# Fitting a helical minibinder to a bacterial phosphotransferase

A histidine on a beta strand sits between two kinds of surface: basic side chains on one hand, and leucines, a valine and phenylalanines on the other. This site belongs to protein-Npi-phosphohistidine-sugar phosphotransferase from Bacillota, our target, and a 63-residue minibinder lies across it using its second helix.

Target sequence, possibly one domain of the full protein: MGQLVRTELMDLNLKATDRTSVIRELTQLLDKEGCLFSQDGFLQDVFKREETGNTAVGFGVAIPHGKSPAVKEAAVVFGRSEAGIDWEAFDGSPVHTVFLLAVPDQQASNEHLKILAMLSRALINEEFRQELSEAKTKAEILGILEKVTQ

Starting binder: SKEEKIEEIIEELEEKKDELVEKYNELREEGGDEEEEEEVFEEIELYQIKIEFLKQQMKILMQ

Predicted starting complex, target first:
Amino acid sequence: MGQLVRTELMDLNLKATDRTSVIRELTQLLDKEGCLFSQDGFLQDVFKREETGNTAVGFGVAIPHGKSPAVKEAAVVFGRSEAGIDWEAFDGSPVHTVFLLAVPDQQASNEHLKILAMLSRALINEEFRQELSEAKTKAEILGILEKVTQ
Amino acid sequence: SKEEKIEEIIEELEEKKDELVEKYNELREEGGDEEEEEEVFEEIELYQIKIEFLKQQMKILMQ
């Protein structure tokens, strides 16, 4: 059983500047950590989900996600971009923080809904956003995220 | 005004979210389509964050 949030699933210096490239960059972390049966299969499902509705939600945050048979273990991947990412957000602003959610298709529980609801409640909270923006290391970010994933 | 434009967007998103909430309630009453129920719930959550973001933006503008 892997941990949902891990420092190995974080990239604090995303290089890509567009939505598609960022999702690919973050998916490589999932693959390296053994969370996927198929990198291409997962990417296809994430892009399909993104097409049905843009996952940029304001606050400079996007939450791309995929429920996919290509996912072996549920995981949350954290990405940060200082330069900003063109996500075609509804508010016209670049995205600086990305939460990529990977969820196995065979899960009968509401685990992915719990993860999304948990993130939603955290992101609405100004203090959470302030703590996250001030965090400089993966360990600090892990501590912040573990508090809301409990 | 900028405030008026943000209010219009909030109203639009609230209306779309209300439609999704109604659909969610219908799917729960019918049962048997858990995948669609989950998809609708996900959309509701994303709309909720967007609406809250705009409300916080409005708060800043009114200072």

All structures and binding effects here come from computation, so treat them as plausible estimates rather than measurements. Each candidate is made from the best design so far, called the reference, and compared with it. The starting binder is the first reference.

## E38N

What happens when a charged contact turns neutral? Binder E38, here mutated to asparagine, forms a salt bridge with target K67, hydrogen bonds to H112 and rests against H112 and L113.

Predicted affinity is about the same, and the reference stays. N38 keeps target L113 and hydrogen bonds to the backbone of S109, while binder E42 and L46 gain packing. These gains may offset the lost salt bridge.

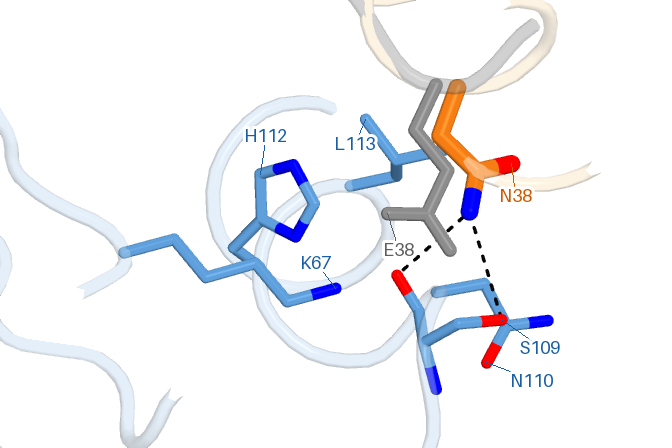
E38N near target K67, S109, H112 and L113, with the old side chain gray, the new one orange and target residues blue. Each close-up shows one of several predicted models, with close polar atoms joined by dashes; some don't hold up in repeat predictions, and the text doesn't count them.

## E42D

Does the length of an acid matter beside the histidine? Binder E42 pairs with target R49, hydrogen bonds to H65 and touches L116. Aspartate is one carbon shorter.

The mutation is expected to enhance affinity, and this candidate becomes the reference. D42 keeps those partners, packs against target H65 and H112, and takes over the hydrogen bond to H112 from binder E38. The shorter, less flexible side chain probably seats its carboxylate more snugly among these polar groups.

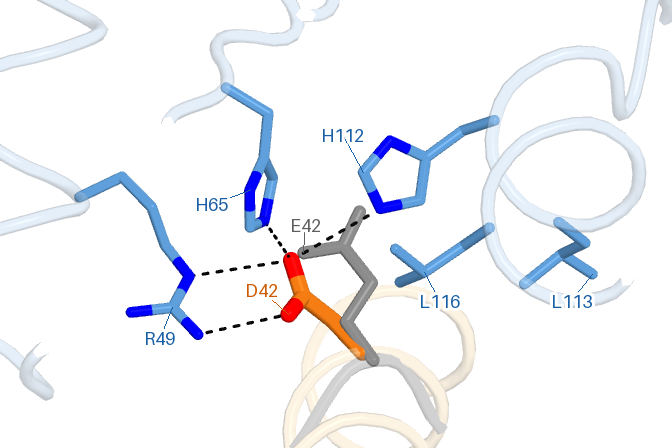
E42D with target R49, H65, H112 and L116.

## L46Q

How does an amide fare in the middle of the binding helix? Binder L46, which becomes glutamine, rests on T55 and V57 in a target loop.

This change is expected to reduce affinity sharply and is dropped. Q46 only grazes its surroundings, and binder I49 loses contact with target F59. A polar amide is probably a poor substitute for leucine on this largely nonpolar patch.

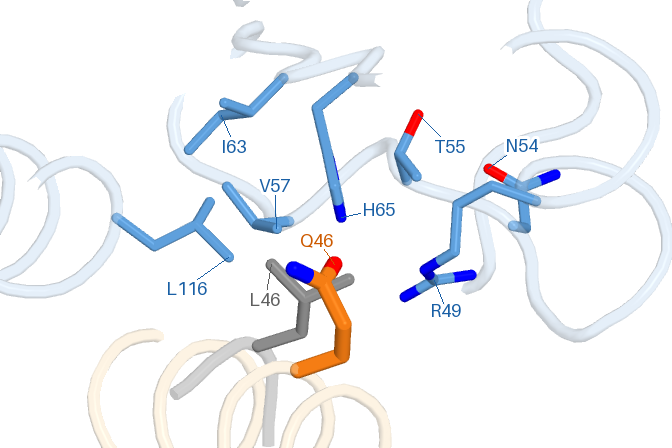
L46Q among target T55, V57, H65 and L116.

## E34D

What about shortening an acid near the start of the second helix? Binder E34, mutated to aspartate, has no lasting contact with the target.

Affinity is expected to hold steady, so the reference is unchanged. D34 finds no partner either, which likely explains the result.

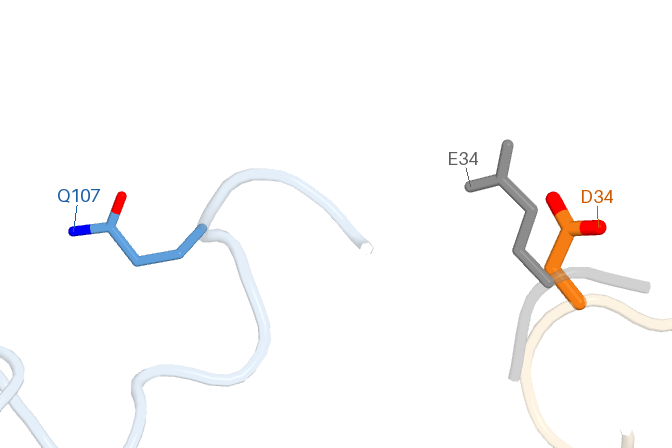
E34D near target Q107.

## E38D and E45M

What if one glutamate shrinks and another becomes methionine? Binder E38 pairs with target K67 and touches L113, while binder E45 lies against target L116 and hydrogen bonds to S120.

Together they are expected to enhance affinity, and both enter the reference. M45 spreads across L113, L116 and A117 on a target helix. D38 keeps L113 but gives up the salt bridge, and binder D42 loses its hydrogen bond to target H112. Better hydrophobic coverage may outweigh the polar losses, though neither mutation is tested alone.

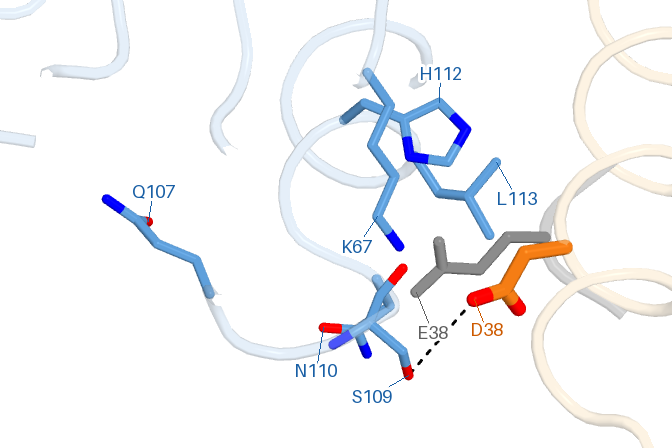
E38D with target K67, H112 and L113.

## Q56E

What does a negative charge do next to a target arginine? Binder Q56, changed to glutamate, leans on target F59 and hydrogen bonds to R129 and the backbone of I124.

Affinity is expected to fall steeply, and Q56 stays. E56 does form a salt bridge with R129, but it loses F59 and the backbone bond and sits near the target's acidic E126. Binder E43 also loses a contact with target T52. Glutamine can donate a hydrogen bond whereas a carboxylate cannot, and that loss plus repulsion probably outweighs the new ion pair.

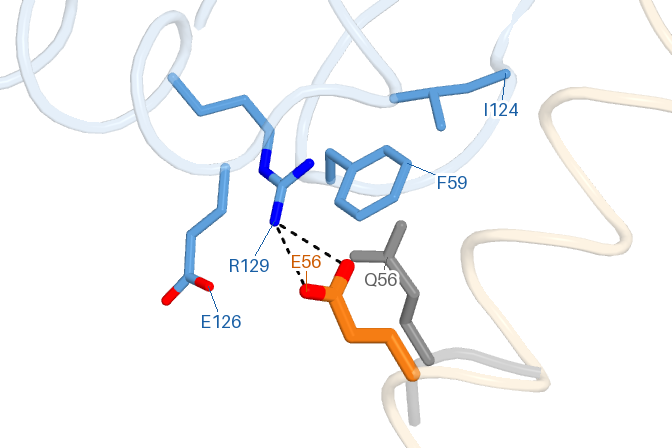
Q56E with target F59, I124, E126 and R129.

## Q56E and Q57I

Does a hydrophobic neighbor change the picture? Binder Q56, the partner of target F59, I124 and R129, again becomes glutamate, while binder Q57, with no stable target contact, becomes isoleucine.

The pair is expected to reduce affinity greatly and is set aside. E56 touches F59 but makes neither of the old hydrogen bonds and remains near target E126. I57 does not engage the target, so it seems to offer no compensation.

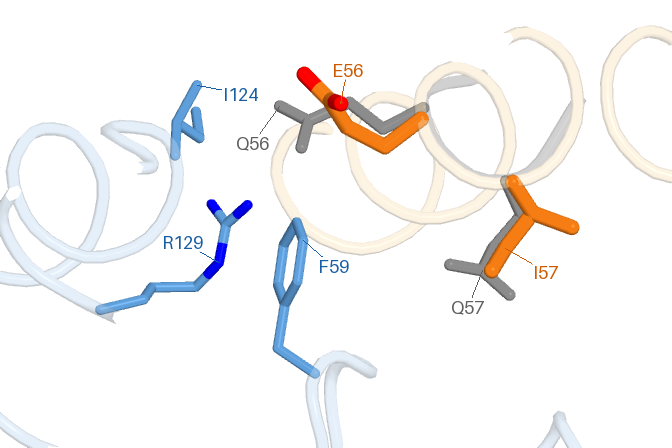
Q56E and Q57I near target F59, I124 and R129.

## F41E and I60K

What follows when two hydrophobic residues take on charges? Binder F41 touches target L113, and binder I60 has no regular partner.

Little change in affinity is predicted, and neither mutation is kept. E41 still reaches L113, while K60 lies near the like-charged target R129. The aromatic ring appears dispensable, perhaps because glutamate's carbon stem supplies enough contact.

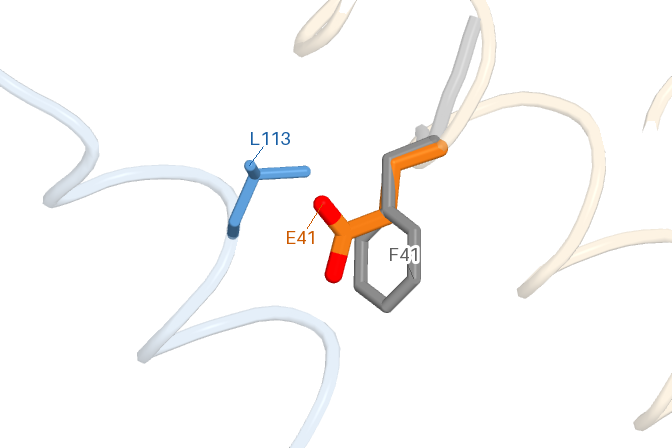
F41E beside target L113.

## Y24F and Q56E

How does a mutation in the first helix combine with glutamate at 56? Binder Y24, which loses its hydroxyl, makes no consistent target contact. Binder Q56 holds target F59, I124 and R129.

A large reduction in affinity is expected, and the reference stands. F24 stays out of the interface. E56 keeps F59 and pairs with R129, yet lacks the bond to I124 and sits near target E126. All three Q56E candidates share these last two features, making them likely causes.

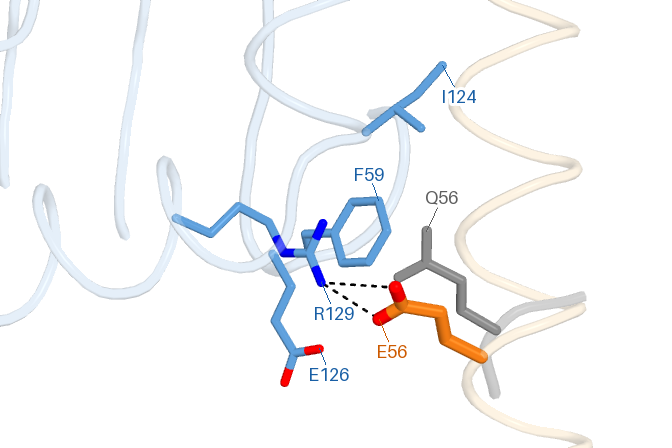
Q56E amid target F59, I124, E126 and R129.

## E22A and E43Q

Does removing two negative charges matter? Binder E22, on the first helix, has no steady partner on the target, and binder E43 rests against target T52.

The computed affinity barely moves, so both glutamates remain. A22 makes no lasting contact, and Q43 only brushes target R49 and T52, suggesting that the T52 contact contributes little.

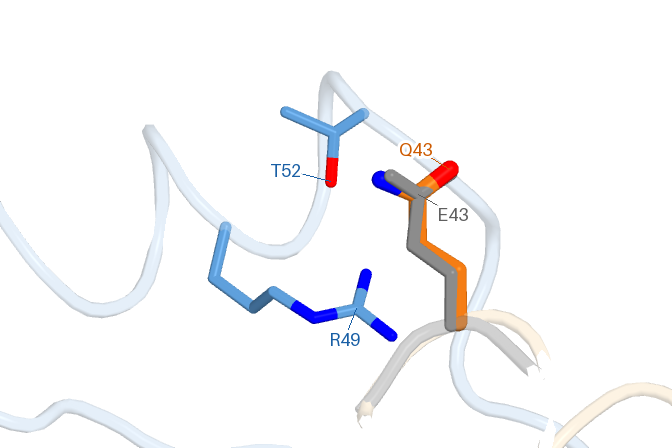
E43Q near target R49 and T52.

## D33P

What does proline do in the loop between the binder's helices? It replaces D33, which does not engage the target.

This candidate is predicted to bind about as well as the reference and is not adopted. P33 also stays clear of the target, and any stiffening of the loop seems not to matter.

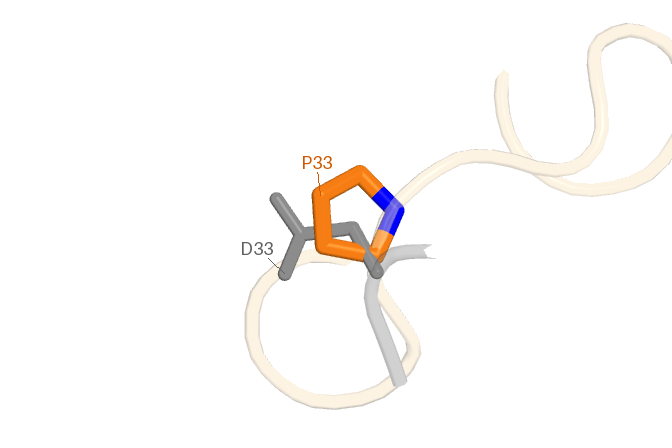
D33P, with no target residue close enough to draw.

## K50T and L54N

How do short polar residues fare against the target's loops? Binder K50 lies along target V57 and F90 and hydrogen bonds to the backbone of target N54. Binder L54 also touches F90.

These mutations are expected to reduce affinity and are discarded. T50 keeps only V57, and the new asparagine has no stable contact. Packing shifts elsewhere: binder I9 and F53 gain contacts, while binder L46 and I49 lose target V57 and F59, respectively. Losing the original hold on F90 and the backbone bond may be the cost, but the two mutations cannot be separated.

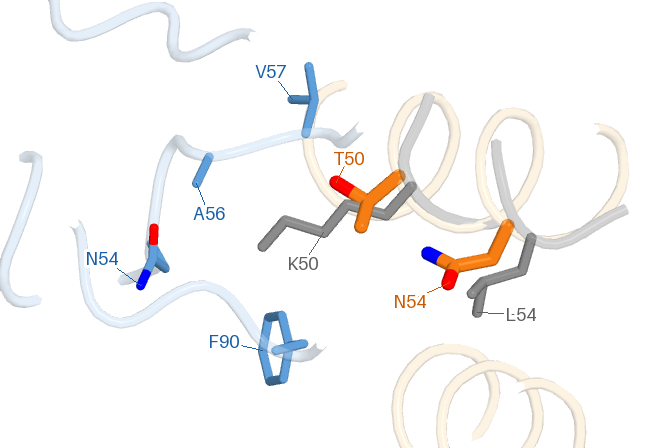
K50T and L54N with target N54, V57 and F90.

## E52D and Q56H

What comes of a shorter acid at 52 and a ring at 56? Binder E52 rests on target I124, while binder Q56 bonds to that residue's backbone and to R129, and touches F59.

The candidate is expected to reduce affinity markedly and goes no further. D52 retains I124, but H56 merely skims F59 and R129, and binder I49 loses F59. Histidine probably cannot reproduce glutamine's hydrogen-bond geometry, although E52D may contribute too.

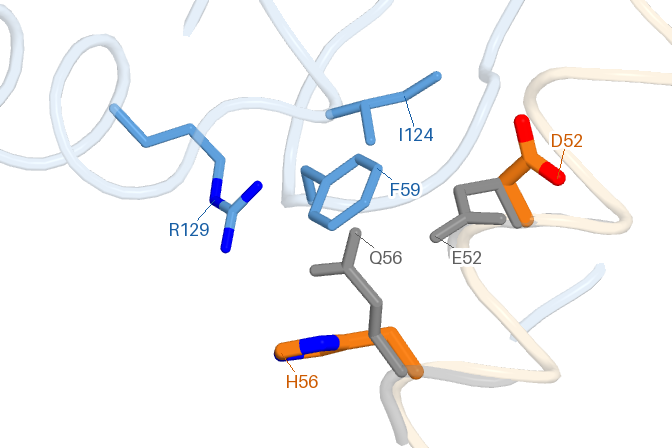
E52D and Q56H with target F59, I124 and R129.

## L46F and F53Y

How does the interface respond to larger side chains? Binder L46 contacts target T55, V57, H65 and L116, and binder F53 sits against target G58, F59, F90 and D91.

Expected affinity is essentially level, leaving the reference in place. Both residues keep their partners, with F46 adding target I63 and Y53 a hydrogen bond to D91. Binder I49 loses target F59, which may cancel the gains. Unlike glutamine, phenylalanine preserves the hydrophobic character of position 46.

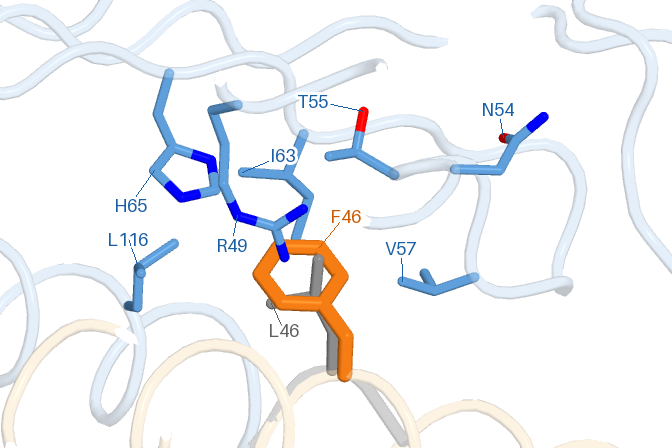
L46F among target T55, V57, I63, H65 and L116.

## K50D

What does reversing a charge do? Binder K50, here changed to aspartate, spans target V57 and F90 and bonds to the backbone of target N54.

The reversal is expected to reduce affinity severely, so lysine stays. The prediction cannot place this binder reliably, leaving its contacts unknown. Aspartate, like threonine earlier, lacks lysine's reach, and its charge may add a penalty, but that is conjecture.

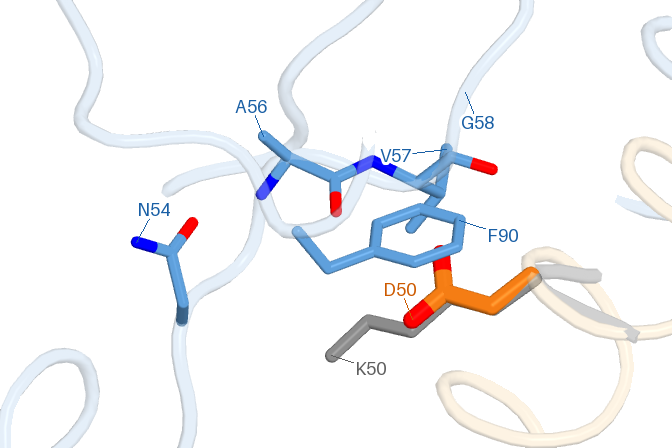
K50D laid onto the earlier design's pose, near target N54, V57 and F90.

## D42E and M45L

How much do two conservative swaps matter? Binder D42 pairs with target R49 and hydrogen bonds to H65, while binder M45 covers target L113, L116 and A117.

The combination is expected to reduce affinity and is not kept. E42 retains R49 and H65 and touches L116, but L45 misses L113. Binder K50 also loses its backbone bond, and binder L13 and E43 lose their packing. The result fits the earlier preference for aspartate at 42, and leucine's shorter reach may play a part.

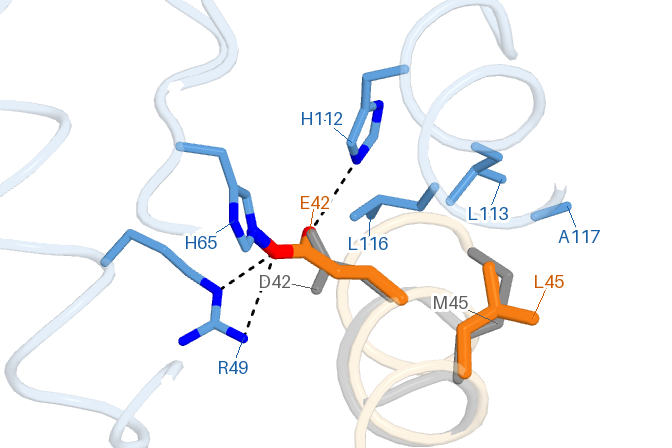
D42E and M45L with target R49, H65, L113, L116 and A117.

## The resulting design

The best design carries E38D, E42D and E45M. Together these are expected to enhance affinity greatly over the start, and the interface is predicted with confidence.

Final binder: SKEEKIEEIIEELEEKKDELVEKYNELREEGGDEEEEDEVFDEIMLYQIKIEFLKQQMKILMQ

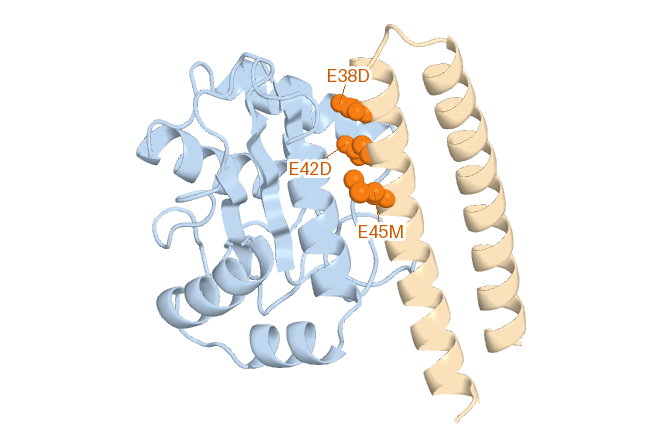
The final complex, with the target pale blue, the binder pale orange and the side chains changed by E38D, E42D and E45M as orange spheres.

## What this target wants

The predictions favor a helix with a hydrophobic middle and a polar anchor on either side. One anchor is aspartate at binder position 42, facing target R49 and H65. The other is glutamine at 56, bonding to target R129 and the backbone of I124.

Between them, the favored binder has methionine at 45 (introduced alongside D38) on the target helix, leucine or phenylalanine at 46, and an aromatic ring at 53. It keeps the long K50 and nonpolar L54 against target F90. Binder I49 also sits in this core, though it is never varied.

The predictions argue against glutamine at 46, aspartate at 50, short polar residues at 50 and 54 together, and replacing Q56, even where that creates a salt bridge. The mutations tried at binder positions 22, 33, 34, 41, 43 and 60 make little predicted difference, and a salt bridge to target K67 appears optional.